Student: How does a nanobody grip a site where oily leucines and aromatic rings lie among polar side chains and exposed backbone? The target is Gp35, from an unclassified Caudoviricetes virus.

Target sequence: MPRKSEGAGSKLPPFFDRQKFLHQTRNMTQMEVAEVIGKSQSYISYIKSGKVEILTNDVTPLINQGFGRAEDYINEKYL

Starting nanobody: QVQLVESGGGLVQAGGSLRLSCAASGSVSSINVMGWYRQAPGKERELVAAIFTALDFTYYADSVKGRFTISRDNAKNTVYLQMNSLKPEDTAVYYCAAFNERLAEIYWGQGTQVTVSS

Tutor: It must bury the oily groups without stranding polar ones. All structures here, and every rise, fall or tie, are computed estimates rather than measurements. Numbering runs sequentially along each chain, with no antibody scheme. Mutations are always in the binder, and each trial is compared with the baseline, the best design so far.

Student: Take F57Y/N100D. In CDR2, Phe57 contacts the target's Glu71, Ile74, Tyr78 and Leu79, while Asn100 in CDR3 has no steady partner.

Tutor: Predicted affinity is higher, and both mutations enter the baseline. Tyr57 lies against the target's Ala70, Glu71 and Ile74 and hydrogen-bonds to its Tyr78 backbone; Asp100 just grazes its Leu12. Adding a polar anchor while keeping the ring plausibly helps, but the mutations share the credit.

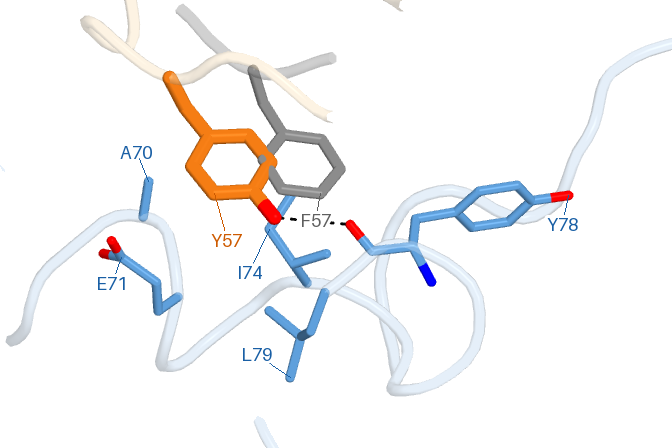
F57Y near Ala70, Glu71, Ile74, Tyr78 and Leu79, with the old side chain gray, the new one orange and target residues blue. Each close-up shows one of several predicted models, with close polar atoms joined by dashes; the text counts only contacts that most of the models share.

Student: What about A54K? Ala54, in CDR2, only brushes the target's Thr56 and Thr60.

Tutor: It ranks worse. Lysine reaches the target's Asn57 too, but every touch stays faint, and CDR3 loses contacts with the target's Leu12 and Pro13. The long, charged chain seems to earn little here.

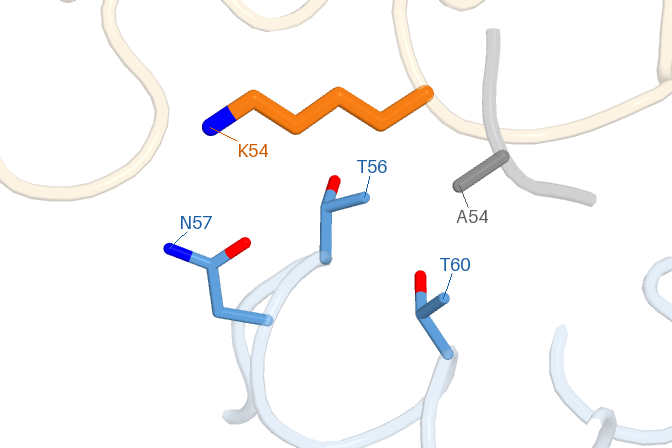
A54K beside the target's Thr56, Asn57 and Thr60.

Student: And A104M, in CDR3, where alanine skims the target's Lys11 and Leu12?

Tutor: The ranking is essentially unchanged, so alanine stays. Methionine settles against the target's Leu12 and Leu55, yet that extra oily contact brings no predicted gain.

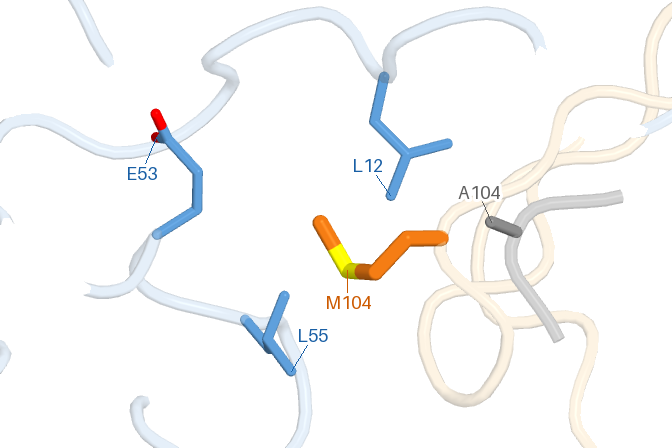
A104M with the target's Leu12, Glu53 and Leu55.

Student: Consider L55S/E101L. The binder's Leu55, in CDR2, meets the target's Phe16, Thr56, Thr60 and Ala70. Glu101, in CDR3, touches the target's Leu12, Leu55 and Thr56, hydrogen-bonding to that threonine's side chain and backbone.

Tutor: Predicted affinity is far lower, and no reliable binding arrangement emerges. Serine gives up oily bulk and leucine's side chain cannot hydrogen-bond, so either could be responsible.

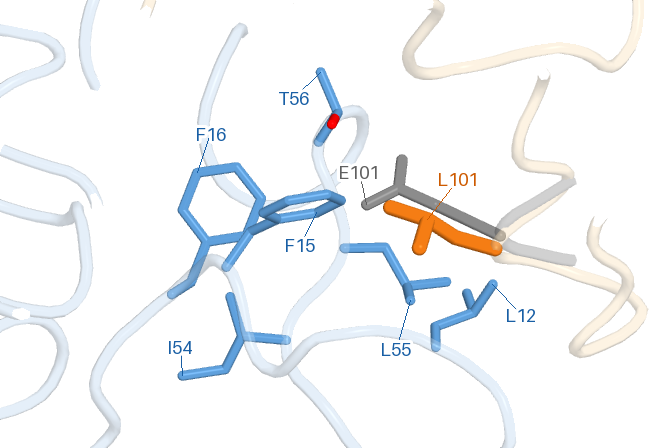
E101L, laid onto the earlier pose, near the target's Leu12, Phe15, Phe16, Leu55 and Thr56.

Student: How about Y57F/E101W? These replace the tyrosine bonded to the target's Tyr78 backbone and the glutamate bonded to its Thr56.

Tutor: This pair ranks worse. The binder shifts, with Phe57 against the target's Phe15, Ile74, Tyr78 and Leu79, and Trp101 against its Asn57. Both polar anchors are gone, and ring contacts apparently do not make up for them.

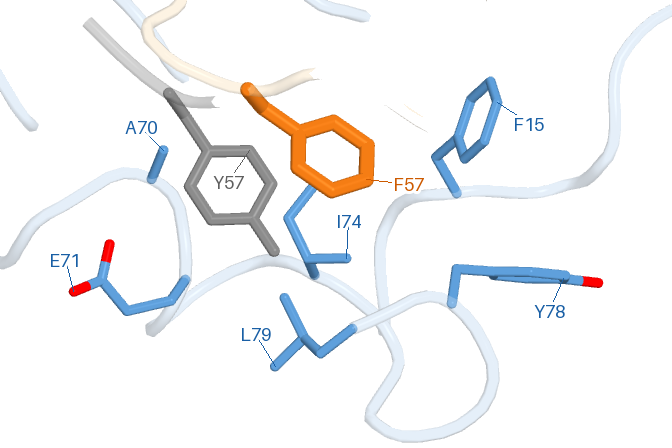
Y57F among the target's Phe15, Ala70, Glu71, Ile74, Tyr78 and Leu79.

Student: Then Y59W/E101D? Tyr59, in CDR2, rests against the target's Tyr78, and Glu101 holds its Thr56.

Tutor: The variant ranks far worse. Trp59 contacts the target's Tyr78 and Leu79, bonding to the former's backbone, and Asp101 keeps the Thr56 bonds. But the binder moves, and contacts with the target's Leu12 and Pro13 are lost. A bigger ring or shorter acid may force that move; preserving hydrogen bonds is evidently not enough.

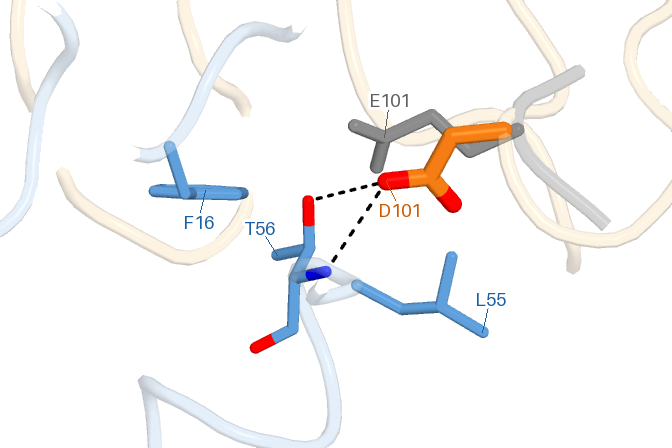
E101D, with the old binder laid onto the new pose, near the target's Phe16, Leu55 and Thr56.

Student: What does V33I do? Val33, in CDR1, sits against the target's Phe15.

Tutor: It gives higher predicted affinity and joins the baseline. Ile33 has the same partner, while the binder's Leu55 loses touch with the target's Thr56. With no new partner to explain the gain, I infer that the extra carbon fits more snugly against the ring.

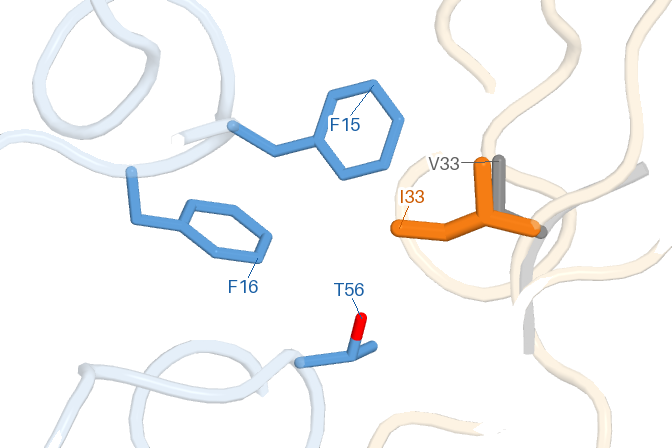
V33I beside the target's Phe15, Phe16 and Thr56.

Student: Next is Y59N/I106F. Tyr59 contacts the target's Tyr78, and Ile106, in CDR3, now contacts its Leu12.

Tutor: Predicted affinity comes out far lower. Phe106 still meets Leu12, but Asn59 scarcely reaches the target's Tyr78 and Leu79. The binder shifts, losing Tyr57's backbone bond and framework Leu47's contact with Tyr78. That patch may depend on Tyr59's ring, though Phe106 could also be at fault.

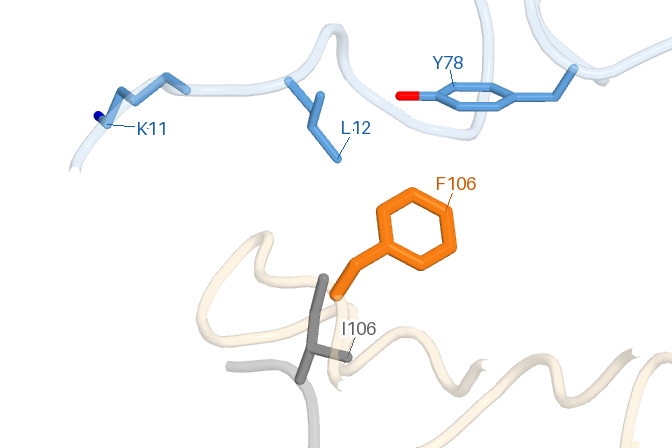
I106F with the target's Lys11, Leu12 and Tyr78.

Student: And L55P/E101K? The binder's Leu55 covers the target's Phe16, Thr60 and Ala70, while Glu101 bonds to its Thr56.

Tutor: That ranks far worse, and the model cannot place the binder with confidence. Proline constrains the loop, and lysine reverses the charge and cannot accept glutamate's hydrogen bonds. Either might undo the fit.

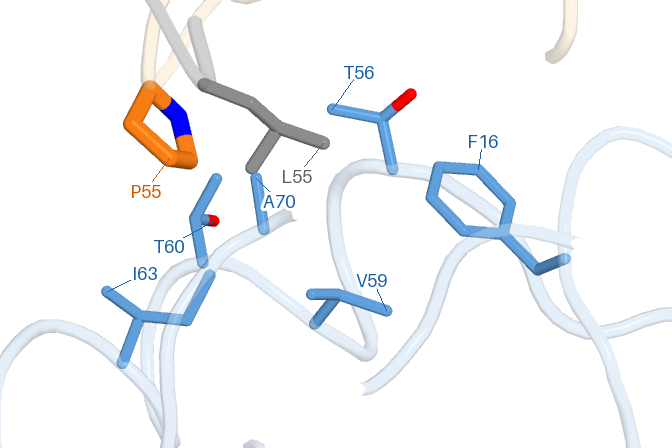
L55P, laid onto the earlier pose, near the target's Phe16, Thr56, Val59, Thr60, Ile63 and Ala70.

Student: F52Y adds a hydroxyl to a CDR2 ring that touches the target's Phe15, Phe16 and Ile74. What happens?

Tutor: Predicted affinity is far lower, with no dependable pose. The hydroxyl probably finds neither room nor a partner in this oily cluster. The same chemical change was part of an improvement at binder position 57, where a backbone partner is available.

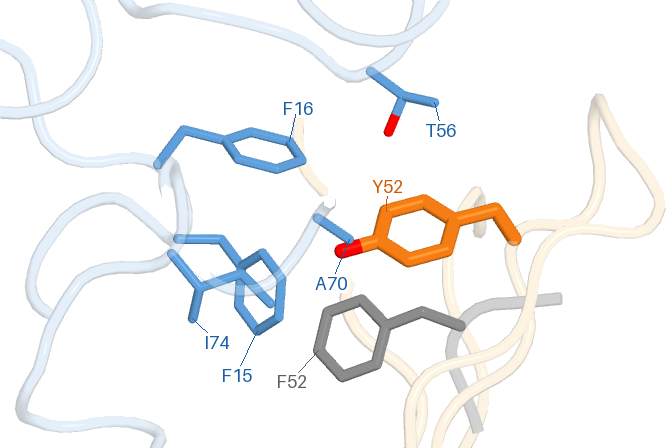
F52Y among the target's Phe15, Phe16, Thr56, Ala70 and Ile74.

Student: What about A104M with Ile33 in place? Ala104 still skims the target's Lys11 and Leu12.

Tutor: Again it ranks about level and is not kept. Methionine touches the target's Leu12, Glu53 and Leu55; perhaps ordering its flexible chain costs as much as those contacts return.

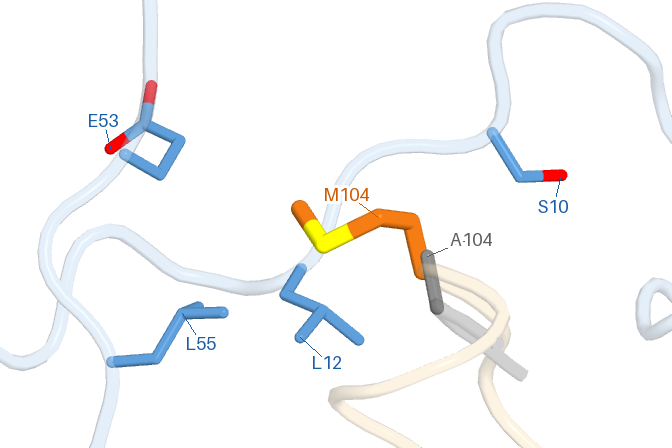
A104M near the target's Ser10, Leu12, Glu53 and Leu55.

Student: And A54K on this baseline, where Ala54 lightly touches the target's Thr56 and Thr60?

Tutor: Predicted affinity holds roughly steady, so alanine remains. Lysine now lies against the target's Thr56 and hydrogen-bonds to its Asn57. That may offset the earlier penalty, but lysine helps on neither baseline.

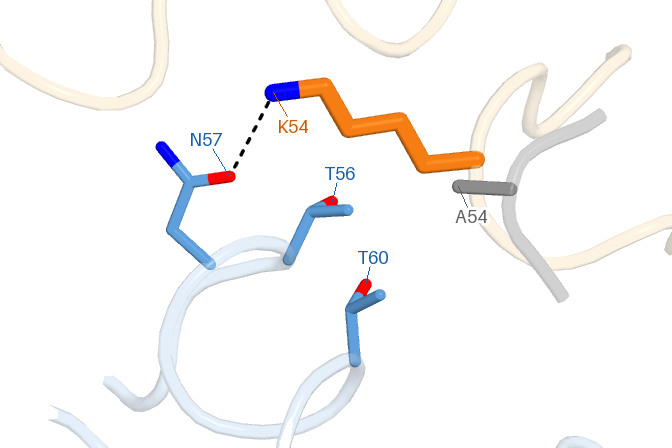
A54K alongside the target's Thr56, Asn57 and Thr60.

Student: Take F52H/Y57N. Phe52 meets the target's Phe15, Phe16 and Ile74; Tyr57 spans its Ala70, Glu71, Ile74 and Leu79 and bonds to its Tyr78 backbone.

Tutor: The result ranks far worse, and the binder docks differently. His52 bonds to the target's Thr56 and Asn57 of the binder to the Tyr78 backbone. Both touch the target's Phe15, but neither reaches its Ile74. Hydrogen bonds seem a poor substitute for that buried oily surface.

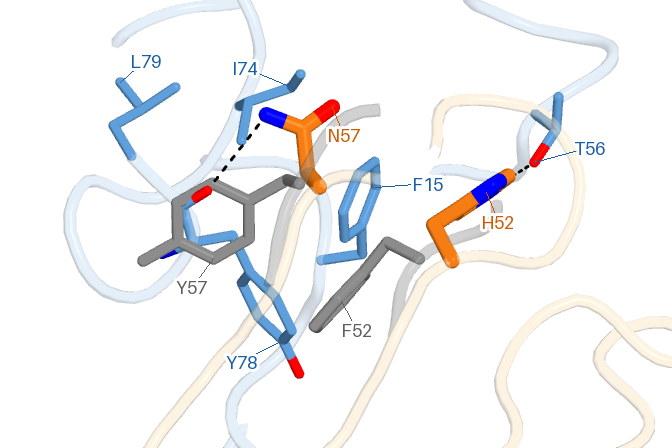
F52H/Y57N, with the old binder laid onto the new pose, near the target's Phe15, Thr56, Ile74, Tyr78 and Leu79.

Student: How does I33L/L55N fare? Ile33 touches the target's Phe15, and the binder's Leu55 touches the target's Phe16, Thr60 and Ala70.

Tutor: Far lower predicted affinity follows. Leu33 retains Phe15, but Asn55 keeps only Thr60, and the pose shifts. A polar amide probably suits the oily patch poorly, although the reshaped side chain at 33 may contribute.

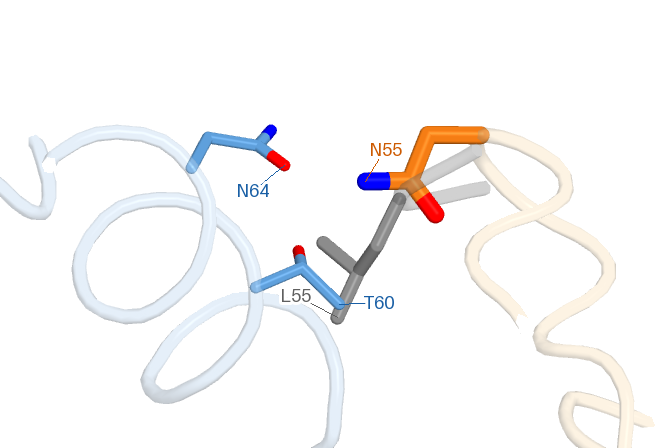
L55N, with the old binder laid onto the new pose, near the target's Thr60 and Asn64.

Student: What of D100E/R102N, in CDR3? Asp100 grazes the target's Leu12, and Arg102 has no lasting contact.

Tutor: It ranks far worse. Glu100 has no steady partner, Asn102 brushes the target's Leu55, and the binder's Asn32 loses the target's Thr56. Such small contact changes don't explain the drop; these residues might shape the loop around Glu101.

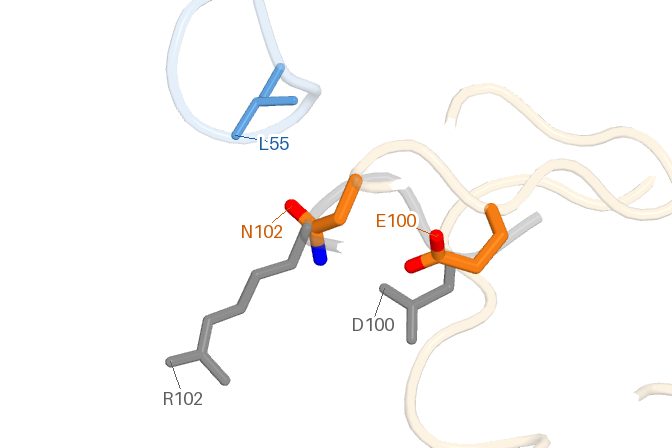
D100E/R102N near the target's Leu55.

Student: And E101S alone? Glu101 touches the target's Leu12 and Leu55 and bonds to its Thr56.

Tutor: Predicted affinity ends up far lower, and no convincing complex forms in the model. This isolates the glutamate's importance: serine is polar, but presumably lacks the reach and the carboxylate to hold Thr56.

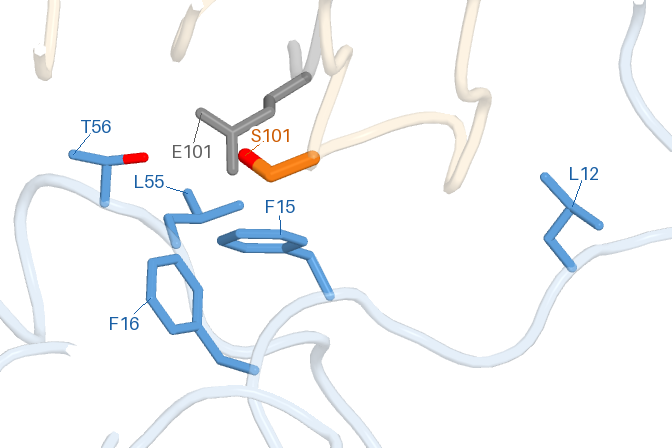
E101S near the target's Leu12, Phe15, Phe16, Leu55 and Thr56.

Student: Consider F99L/I106K, in CDR3. Phe99 lies against the target's Leu12, Pro13 and Phe15, and Ile106 against its Leu12.

Tutor: The pair ranks far worse. The binder shifts, Leu99 meets the target's Met1 instead, and Lys106 has no stable contact. Losing their oily cover over Leu12 is a likely cause, though the mutations cannot be separated.

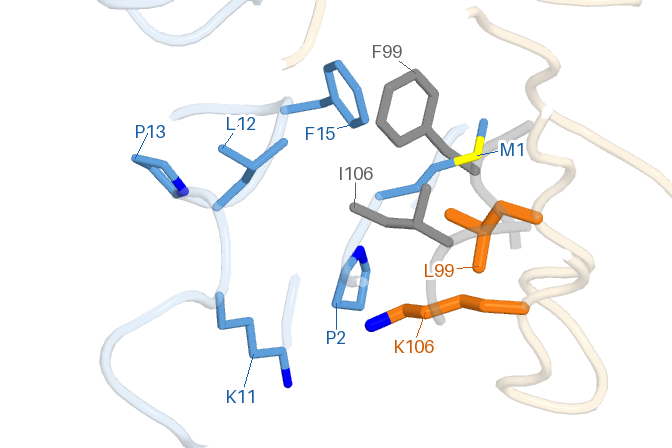
F99L/I106K with the target's Met1, Pro2, Lys11, Leu12, Pro13 and Phe15.

Student: Which design comes out best overall?

Tutor: The one carrying V33I/F57Y/N100D. It ranks far better than the start, with a confidently predicted interface.

Final sequence: QVQLVESGGGLVQAGGSLRLSCAASGSVSSINIMGWYRQAPGKERELVAAIFTALDYTYYADSVKGRFTISRDNAKNTVYLQMNSLKPEDTAVYYCAAFDERLAEIYWGQGTQVTVSS

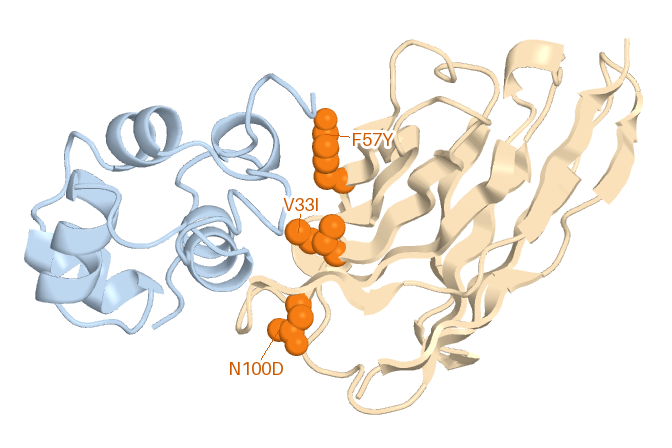
The final complex, with the target pale blue, the binder pale orange and the side chains that differ from the start as orange spheres.

Student: So what does this target want from a binder?

Tutor: The predictions favor a close-fitting oily surface with well-placed polar anchors. The binder's Ile33, Phe52 and Leu55 cover the target's Phe15, Phe16, Ala70 and Ile74, while its Phe99 and Ile106 cover the target's Leu12. Tyr57 and Glu101 hydrogen-bond to the target's Tyr78 backbone and Thr56, and Tyr59 rests against Tyr78. Support is clearest for isoleucine at 33, phenylalanine at 52 and glutamate at 101, where single mutations isolate the effect.

The predictions also favor keeping Asp100 and Arg102, despite their scant contact. They discourage polar groups in the oily core and replacing the glutamate, and show no reward for longer side chains at binder positions 54 and 104.